How do you grip a surface that mixes oily patches with charged and polar groups? That was the problem posed by this site on a MerR family transcriptional regulator from Orbaceae. Leucines lay close to lysines, amides and exposed backbone, and covering a polar group costs energy unless the binder replaces the water it displaces.

Here is the target sequence: MKIGELAKLAKCSTETIRFYEKRGLLTRPDRSENNYRHYTKQHLNRLLFICNCRILEMSHDEIQILIAIMDNPDNQGGHDNAHNLLANHLHHIDERIEELTKLRKQLIKLQQNCHSADQSCGILQEITDMPITNKIIKSHV

And here is the starting antibody Fv: VH: QVQLQQPGAELVKPGASVKLSCKASGYNFLRFIINWVKQRPGQGLEWIGNIVVVSGETHYNEKFKNKATLTVDTSSSTAYMQLSSLTSDDSAVYYCANENWTSYYWGQGTLVTVSA VL: DIVMTQAAPSVPVTPGESVSISCRSSKSLLDSFGRNNVYWFLQRPGQSPQLLIYRASNRFSGVPDRFSGSGSGTAFTLRISRVEAEDVGVYYCLQALELLSTFGAGTKLELK

Modelled complex:
């Protein structure tokens, strides 16, 4: 199949497909007689797997580690490495939930204070004055 | 683990249609390709077609393109196959199967019996 | 379009012996991942099929190590070492290279 057909089947852009090829997440296809890329069903299956990992908020580097494990299932420590990767990613997700919960509380307080203060409500002005949290932790296992 | 739940049996009359269901359970964030397979009594496996769940795109064995229609309802994680204009040749077990990069999981099959 | 041929409709075997089941495709099943797109399934009497081997040589989780797959291009083999009574059933190959998949006709493993 051509890149446009693959993109339609996986419901993603052709730019996304080419990006994954460049990153090594998706193997470059063979060329046809007309020198265009020929994608197979296994390209579709790999692309759907990558998309599932992205729904779980895994980074491209984490996905590449999983793909290497899956492509070489006889590697020593492969199962342990996958468990460690998932455990670290779960920990990262828990930290992100905590940060988003704190951010949500800050936004609720802003909304309430703007209504209660009987002042000119400048939500943009209060956001400007609000402390910014930028603690974001990503798993790099 | 992915499980595919299919009803055990359907009894239908010649000339009617039947809609077979295949309910997926497990994690909803996995993207599926759902295959449908026919097996007549004492016969081999015959691939009918598939549906790529995320896009709803379908592909059919030429033999079944005017017999089977594949759909999916993503909100209920259920794939469907409608068989039209039923004859005794359509009496068979119909399987759904989930295909992905490293696995191929089968439902238990639905026995369709076409009888007056 | 891709035809999968299992030339032997049945293979007799004595328990404890090794057996090989063959499958040929009308077209090379090797893809740009360097993998051959063949699945092997076992259907025991009265059961739905179950996956044994994916991509020609990868044993699926929980499948005993006496099952192995080999081959490349157009010729593929499922090997069962030290056959057990529970291995009786029909073995199918499936090509999954293209969007349209194709089964072989099946090979029945029978005890002598």
């Amino acid at each position: 199949m051509k890149i446009g057909e693959l993109a339609k089947l996986a419901k993603c852009s052709t730019e996304t497909i080419r990006f994954y090829e460049k990153r090594g997440l998706l193997t470059r296809p063979d060329r046809s007689e007309n020198n265009y890329r020929h994608y197979t069903k296994q390209h579709l299956n790999r692309l759907l797997f990558i998309c599932n990992c992205r729904i779980l908020e895994m980074s491209h580097d984490e996905i590449q580690i999983l793909i290497a494990i899956m492509d070489n299932p006889d590697n020593q420590g492969g199962h342990d490495n996958a468990h460690n990767l998932l455990a670290n990613h779960l920990h990262h997700i828990d930290e992100r939930i905590e940060e988003l919960t704190k951010l949500r509380k800050q936004l609720i307080k802003l909304q309430q204070n703007c209504h209660s203060a009987d002042q000119s409500c400048g939500i943009l002005q209060e956001i400007t004055d609000m402390p910014i949290t930028n603690k974001i932790i990503k798993s790099h296992v | 683990q992915v499980q595919l739940q299919q009803p055990g049996a359907e009894l239908v009359k010649p000339g009617a249609s039947v809609k077979l269901s295949c309910k997926a359970s497990g994690y909803n964030f996995l993207r599926f390709i759902i295959n449908w397979v026919k097996q007549r009594p004492g016969q081999g496996l015959e691939w009918i077609g598939n549906i790529v769940v995320v896009s709803g795109e379908t592909h059919y064995n030429e033999k079944f393109k005017n017999k089977a229609t594949l759909t999916v309802d993503t909100s209920s994680s259920t794939a469907y196959m409608q068989l039209s204009s039923l004859t005794s040749d359509d009496s068979a077990v119909y399987y759904c199967a989930n295909e992905n990069w490293t696995s191929y999981y089968w439902g238990q099959g639905t026995l369709v019996t076409v009888s007056a | 379009d891709i035809v999968m041929t299992q030339a032997a409709p049945s293979v007799p075997v004595t328990p404890g012996e090794s057996v090989s089941i063959s499958c040929r495709s009308s077209k090379s099943l090797l893809d740009s991942f360097g993998r051959n797109n063949v699945y092997w399934f076992l259907q025991r009497p009265g059961q739905s099929p179950q996956l044994l081997i994916y991509r020609a040589s990868n044993r699926f989780s929980g499948v005993p190590d006496r099952f192995s797959g080999s081959g490349s291009g157009t010729a593929f083999t499922l090997r069962i070492s030290r056959v057990e009574a529970e291995d009786v059933g029909v073995y199918y190959c499936l090509q999954a290279l293209e969007l349209l998949s194709t089964f072989g006709a099946g090979t029945k493993l029978e005890l002598k």

Every structure and binding outcome I describe was computed, and none was measured. Antibody residues carry HC or LC, for heavy or light chain, and are numbered sequentially along each chain; residues without a prefix belong to the target. A script chose the mutations, and each step was compared with the parent, meaning the best design up to that point.

We begin with HC I33K, which shifted predicted binding very unfavorably. The isoleucine, in CDR-H1, had rested against L44 and L48, and with lysine there the model could not place the antibody reliably. Presumably a charge was too costly to bury against those leucines. The starting design remained the parent.

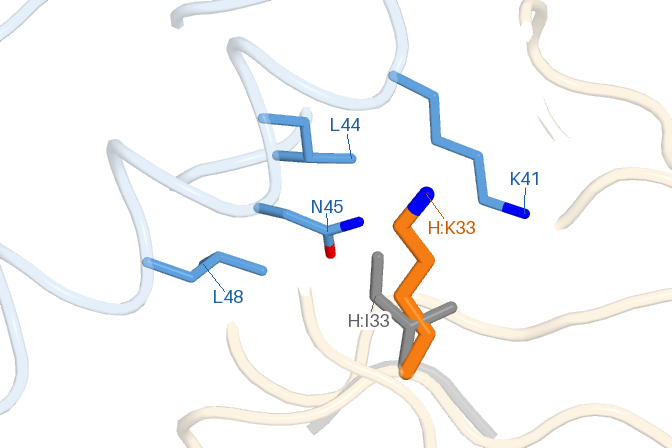
HC I33K is laid onto the earlier design's pose near K41, L44, N45 and L48, with the old side chain gray, the new one orange and target residues blue. Dashes in these pictures mark polar contacts in a single prediction; the discussion ignores those that don't recur across predictions.

Carrying HC R31F, the modeled complex appeared more stable than the parent. The arginine, also in CDR-H1, had lain against L48, C51 and N52 without forming a salt bridge. Phenylalanine kept those neighbors and reached I55 too. I infer that this largely nonpolar stretch of helix suited an aromatic ring better than an unpaired charge. The mutation was carried forward.

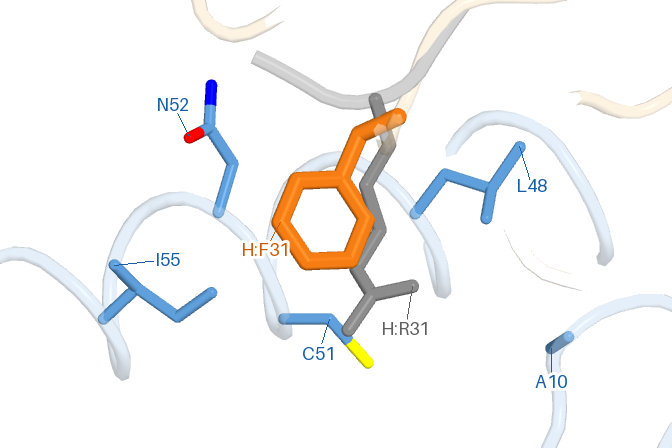
HC R31F is shown with target residues L48, C51, N52 and I55.

Next, HC W101H: essentially no change in predicted binding. The CDR-H3 tryptophan had nestled among Q42, N45, R46 and M70. Histidine touched the same residues and added a hydrogen bond to R46, which may have offset its smaller surface. The parent kept its tryptophan.

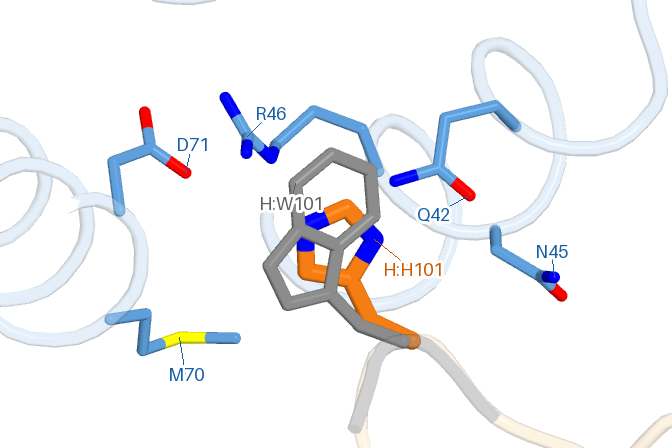
HC W101H is shown with target residues Q42, N45, R46 and M70.

HC E57I + LC F33L was worth a look, because it hardly moved predicted binding. In CDR-H2, the isoleucine gave up a salt bridge with K8 but stayed against K8 and L9. In CDR-L1, the phenylalanine had spanned T27, Q42, H43 and R46, whereas leucine reached only T27.

Nearby, LC S32 lost its hydrogen bond to H43. LC R35 traded a bond to the D71 backbone for a salt bridge with that residue, while approaching the like charge of R46. Gains and losses may have canceled, and neither mutation was kept.

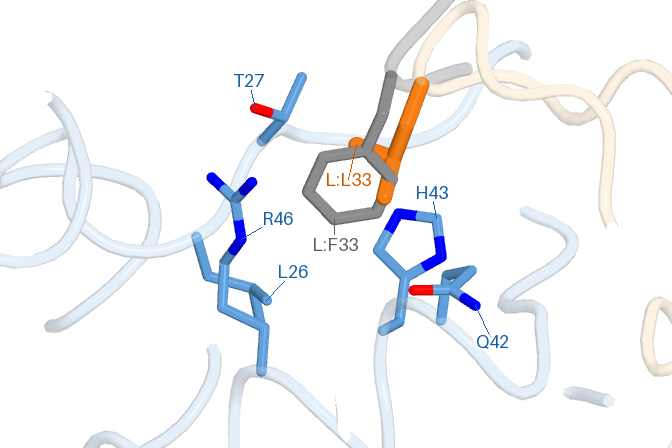
LC F33L, one mutation of this pair, is shown with target residues T27, Q42, H43 and R46.

The modeled complex suggested that LC F33L alone did not appreciably change binding either. Again leucine touched only T27, LC S32 let go of H43, and LC R35 paired with D71; this time LC N37 also lost its hydrogen bond to Q42. The ring's broad contact was evidently replaceable. Comparing the two steps also suggested that HC E57I had done little in that setting. The parent stood.

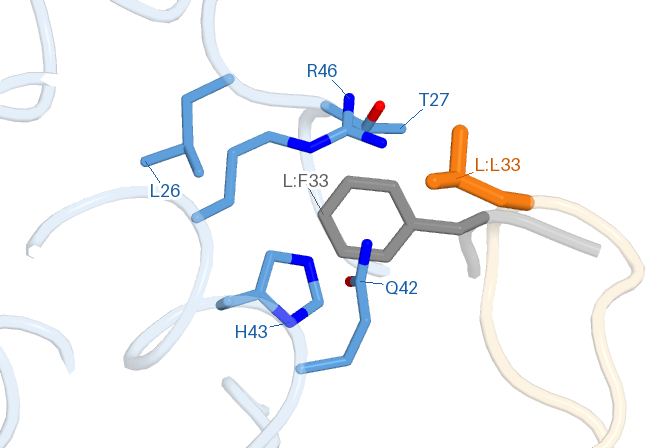
LC F33L is shown as a single mutation, with target residues T27, Q42, H43 and R46.

HC H59W + HC E99S, placed in the parent, left predicted binding about where it was. The CDR-H2 histidine had only grazed L9, and tryptophan found no lasting partner. In CDR-H3, serine gave up the glutamate's salt bridge with K41 and just brushed N45. LC E98 also lost its backbone bond to K41.

Meanwhile, HC V52 reached L48 and LC Y39 formed a hydrogen bond to Q42. Either those contacts compensated, or the salt bridge had been worth little. The pair was set aside.

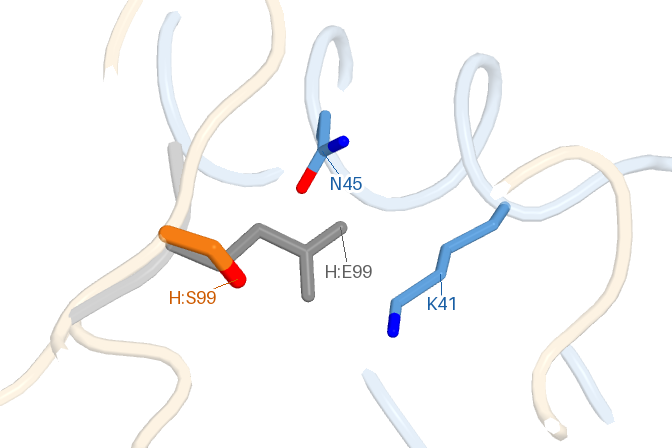
HC E99S is shown with target residues K41 and N45.

With HC E57N + LC E98W, the computed complex appeared far less stable than the parent. The HC glutamate had paired with K8, while the LC glutamate, in CDR-L3, had hydrogen bonded to H38 and, through its backbone, to K41. The variant had no trustworthy pose, so its contacts could tell us nothing.

Since the K8 salt bridge had been lost harmlessly before, I suspect the bulky tryptophan, although asparagine beside L9 could also have hurt. Both were dropped.

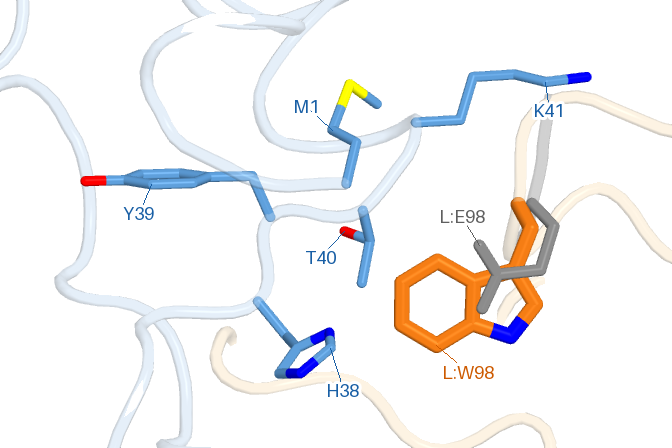
LC E98W is shown with target residues H38, Y39, T40 and K41.

Then HC S55P: a worse binder, by prediction. This CDR-H2 serine had touched L9 and hydrogen bonded to its backbone. Proline kept the touch but had no donor to offer, and neighboring HC V54 lost contact with A10.

New contacts appeared, from the HC F31 backbone to N52, HC I33 to K41 and HC H59 to L9, but apparently did not make up the loss. The missing bond, a constrained loop, or both could have been responsible. Serine stayed.

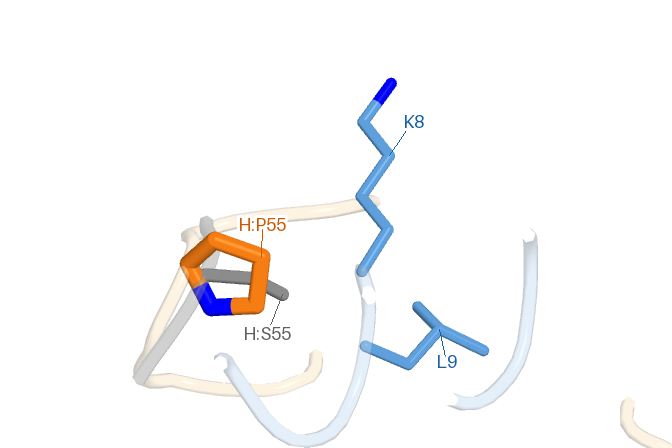
HC S55P is shown with target residues K8 and L9.

HC V54R + LC N58F deserved attention because it improved predicted binding. The CDR-H2 valine had sat against A10 and K11. Arginine kept those contacts, extended to L48 and hydrogen bonded to the A10 backbone, as a long chain with a polar tip can.

In CDR-L2, asparagine had scarcely reached P73, whereas phenylalanine settled against it, a familiar pairing of aromatic ring and proline. Either mutation could have supplied the gain, and both entered the parent.

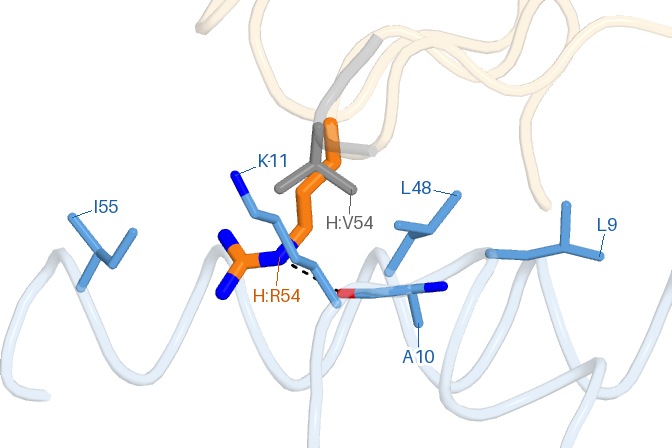
HC V54R is shown with target residues A10, K11 and L48.

The model suggested that HC E57I + LC N37S tightened binding relative to this new parent. As before, isoleucine lay against K8 and L9 without the salt bridge. In CDR-L1, serine still touched Q42 but lacked the asparagine's hydrogen bond, and LC D31 came into contact with Q42.

Losing polar bonds does not by itself explain a gain, though less polar surface may have needed stripping of water. HC E57I had looked neutral earlier, but in a different parent, so I cannot assign the credit. Both were carried forward.

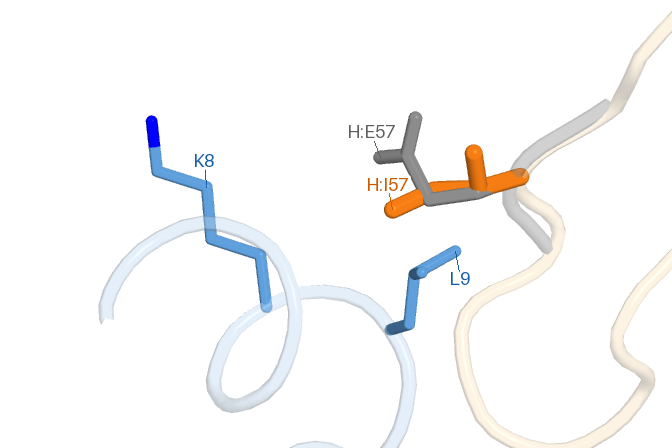
HC E57I is shown with target residues K8 and L9.

Adding HC T58A + HC T102V left predicted binding roughly unchanged. HC position 58, in CDR-H2, had no persistent contact with the target as either residue. In CDR-H3, valine leaned on M70 just as the similarly shaped threonine had. HC H59 picked up contact with L9, to no evident benefit, and the parent was retained.

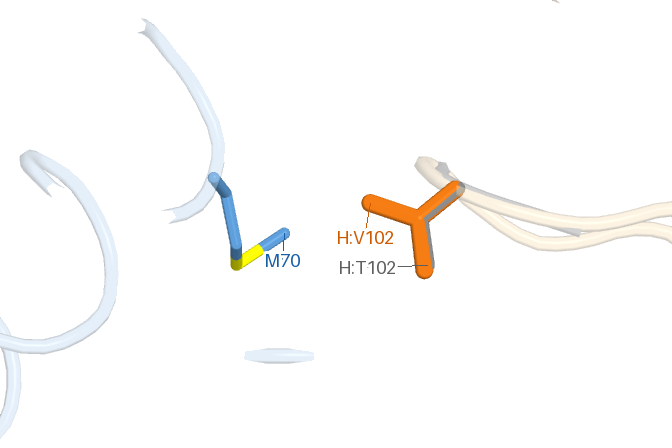
HC T102V is shown with target residue M70.

Carrying HC V53P + LC E98T, the modeled complex looked less stable than the parent. HC position 53, in CDR-H2, stayed clear of the target before and after. The LC threonine lost the glutamate's bonds to H38 and K41, and only skimmed K41.

The heavy chain's contacts shifted too. HC F31 came away from L48, C51 and I55, while the HC L30 backbone bonded to N52, HC I33 reached K41 and HC V52 reached L48. Proline may have reshaped the loops, but the lost light chain bonds were also plausible culprits. Neither mutation was kept.

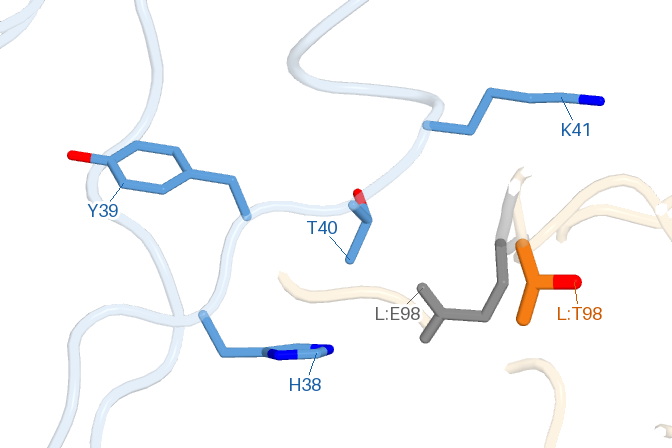
LC E98T is shown with target residues H38, Y39, T40 and K41.

Now HC N28F + LC F58G: weaker predicted binding. In CDR-H1, the asparagine had been at the fringe of N52, and phenylalanine made fuller contact with N52 and L56. The LC glycine, however, left P73 uncovered. Losing that ring may have outweighed the new one, though the pair could not tell us whether HC N28F helped or hurt. The parent stayed.

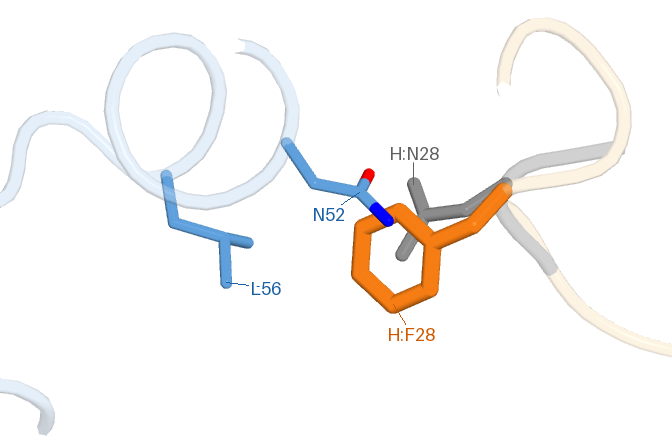
HC N28F is shown with target residues N52 and L56.

HC T102V on its own merited a look, since it made no real difference to predicted binding. Both side chains rested on M70, so swapping a hydroxyl for a methyl seemed immaterial. This also implied that HC T58A had been close to neutral. Threonine remained.

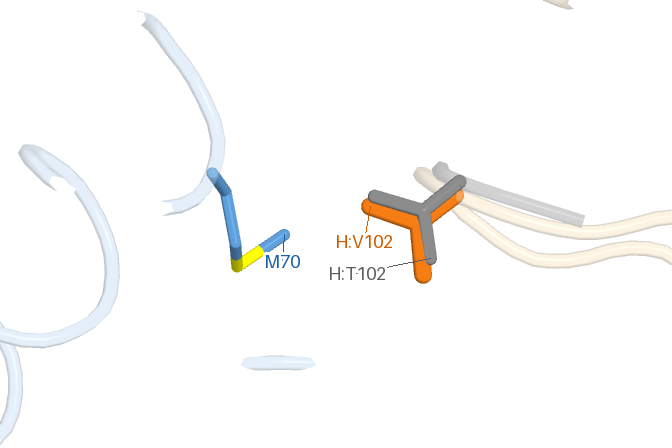
HC T102V is shown as a single mutation beside target residue M70.

The modeled complex indicated that LC F58N + LC E98T loosened binding. Asparagine once more made only glancing contact with P73, and threonine again lost the bonds to H38 and K41. HC S55 slipped from K11, HC E99 from K41 and HC W101 from Q42. New hydrogen bonds, from LC S37 to Q42 and from LC R55 to the M70 backbone, apparently fell short.

Every variant that replaced LC F58 or LC E98 had fared worse, although neither position was ever changed alone. This pair was also discarded.

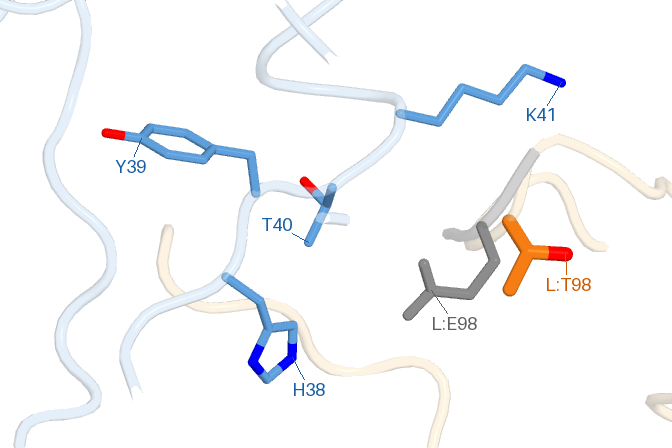
LC E98T, here paired with LC F58N, is shown with target residues H38, Y39, T40 and K41.

The best design therefore carried HC R31F + HC V54R + HC E57I + LC N37S + LC N58F. It was predicted to bind far better than the start, with moderate confidence in the modeled interface.

Here is its sequence: VH: QVQLQQPGAELVKPGASVKLSCKASGYNFLFFIINWVKQRPGQGLEWIGNIVVRSGITHYNEKFKNKATLTVDTSSSTAYMQLSSLTSDDSAVYYCANENWTSYYWGQGTLVTVSA VL: DIVMTQAAPSVPVTPGESVSISCRSSKSLLDSFGRNSVYWFLQRPGQSPQLLIYRASFRFSGVPDRFSGSGSGTAFTLRISRVEAEDVGVYYCLQALELLSTFGAGTKLELK

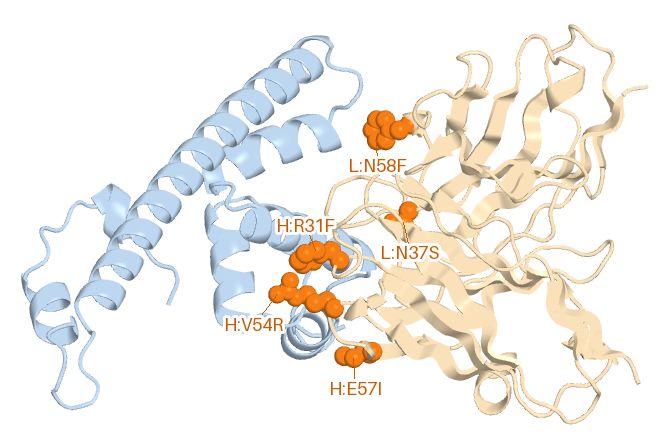
The whole final complex is shown with the target pale blue, the binder pale orange and side chains that differ from the start as orange spheres.

So what did this target want? Most clearly, the predictions favored nonpolar side chains on the helical patch from L44 to I55: an aromatic ring at HC 31 and isoleucine at HC 33. They also favored serine at HC 55, bonded to the L9 backbone. On the weaker evidence of paired mutations, they favored arginine at HC 54 reaching the A10 backbone, phenylalanine at LC 58 against P73, glutamate at LC 98 beside H38 and K41, and HC I57 together with LC S37.

The rest of CDR-L3 held T40 through Q42, largely by hydrogen bonds, but went untested. HC 101, HC 102 and LC 33 tolerated the replacements tried, and the salt bridges to K8 and K41 appeared dispensable. The predictions argued against a charge at HC 33 and proline at HC 55, and, more tentatively, against proline at HC 53, shrinking LC F58 or replacing LC E98.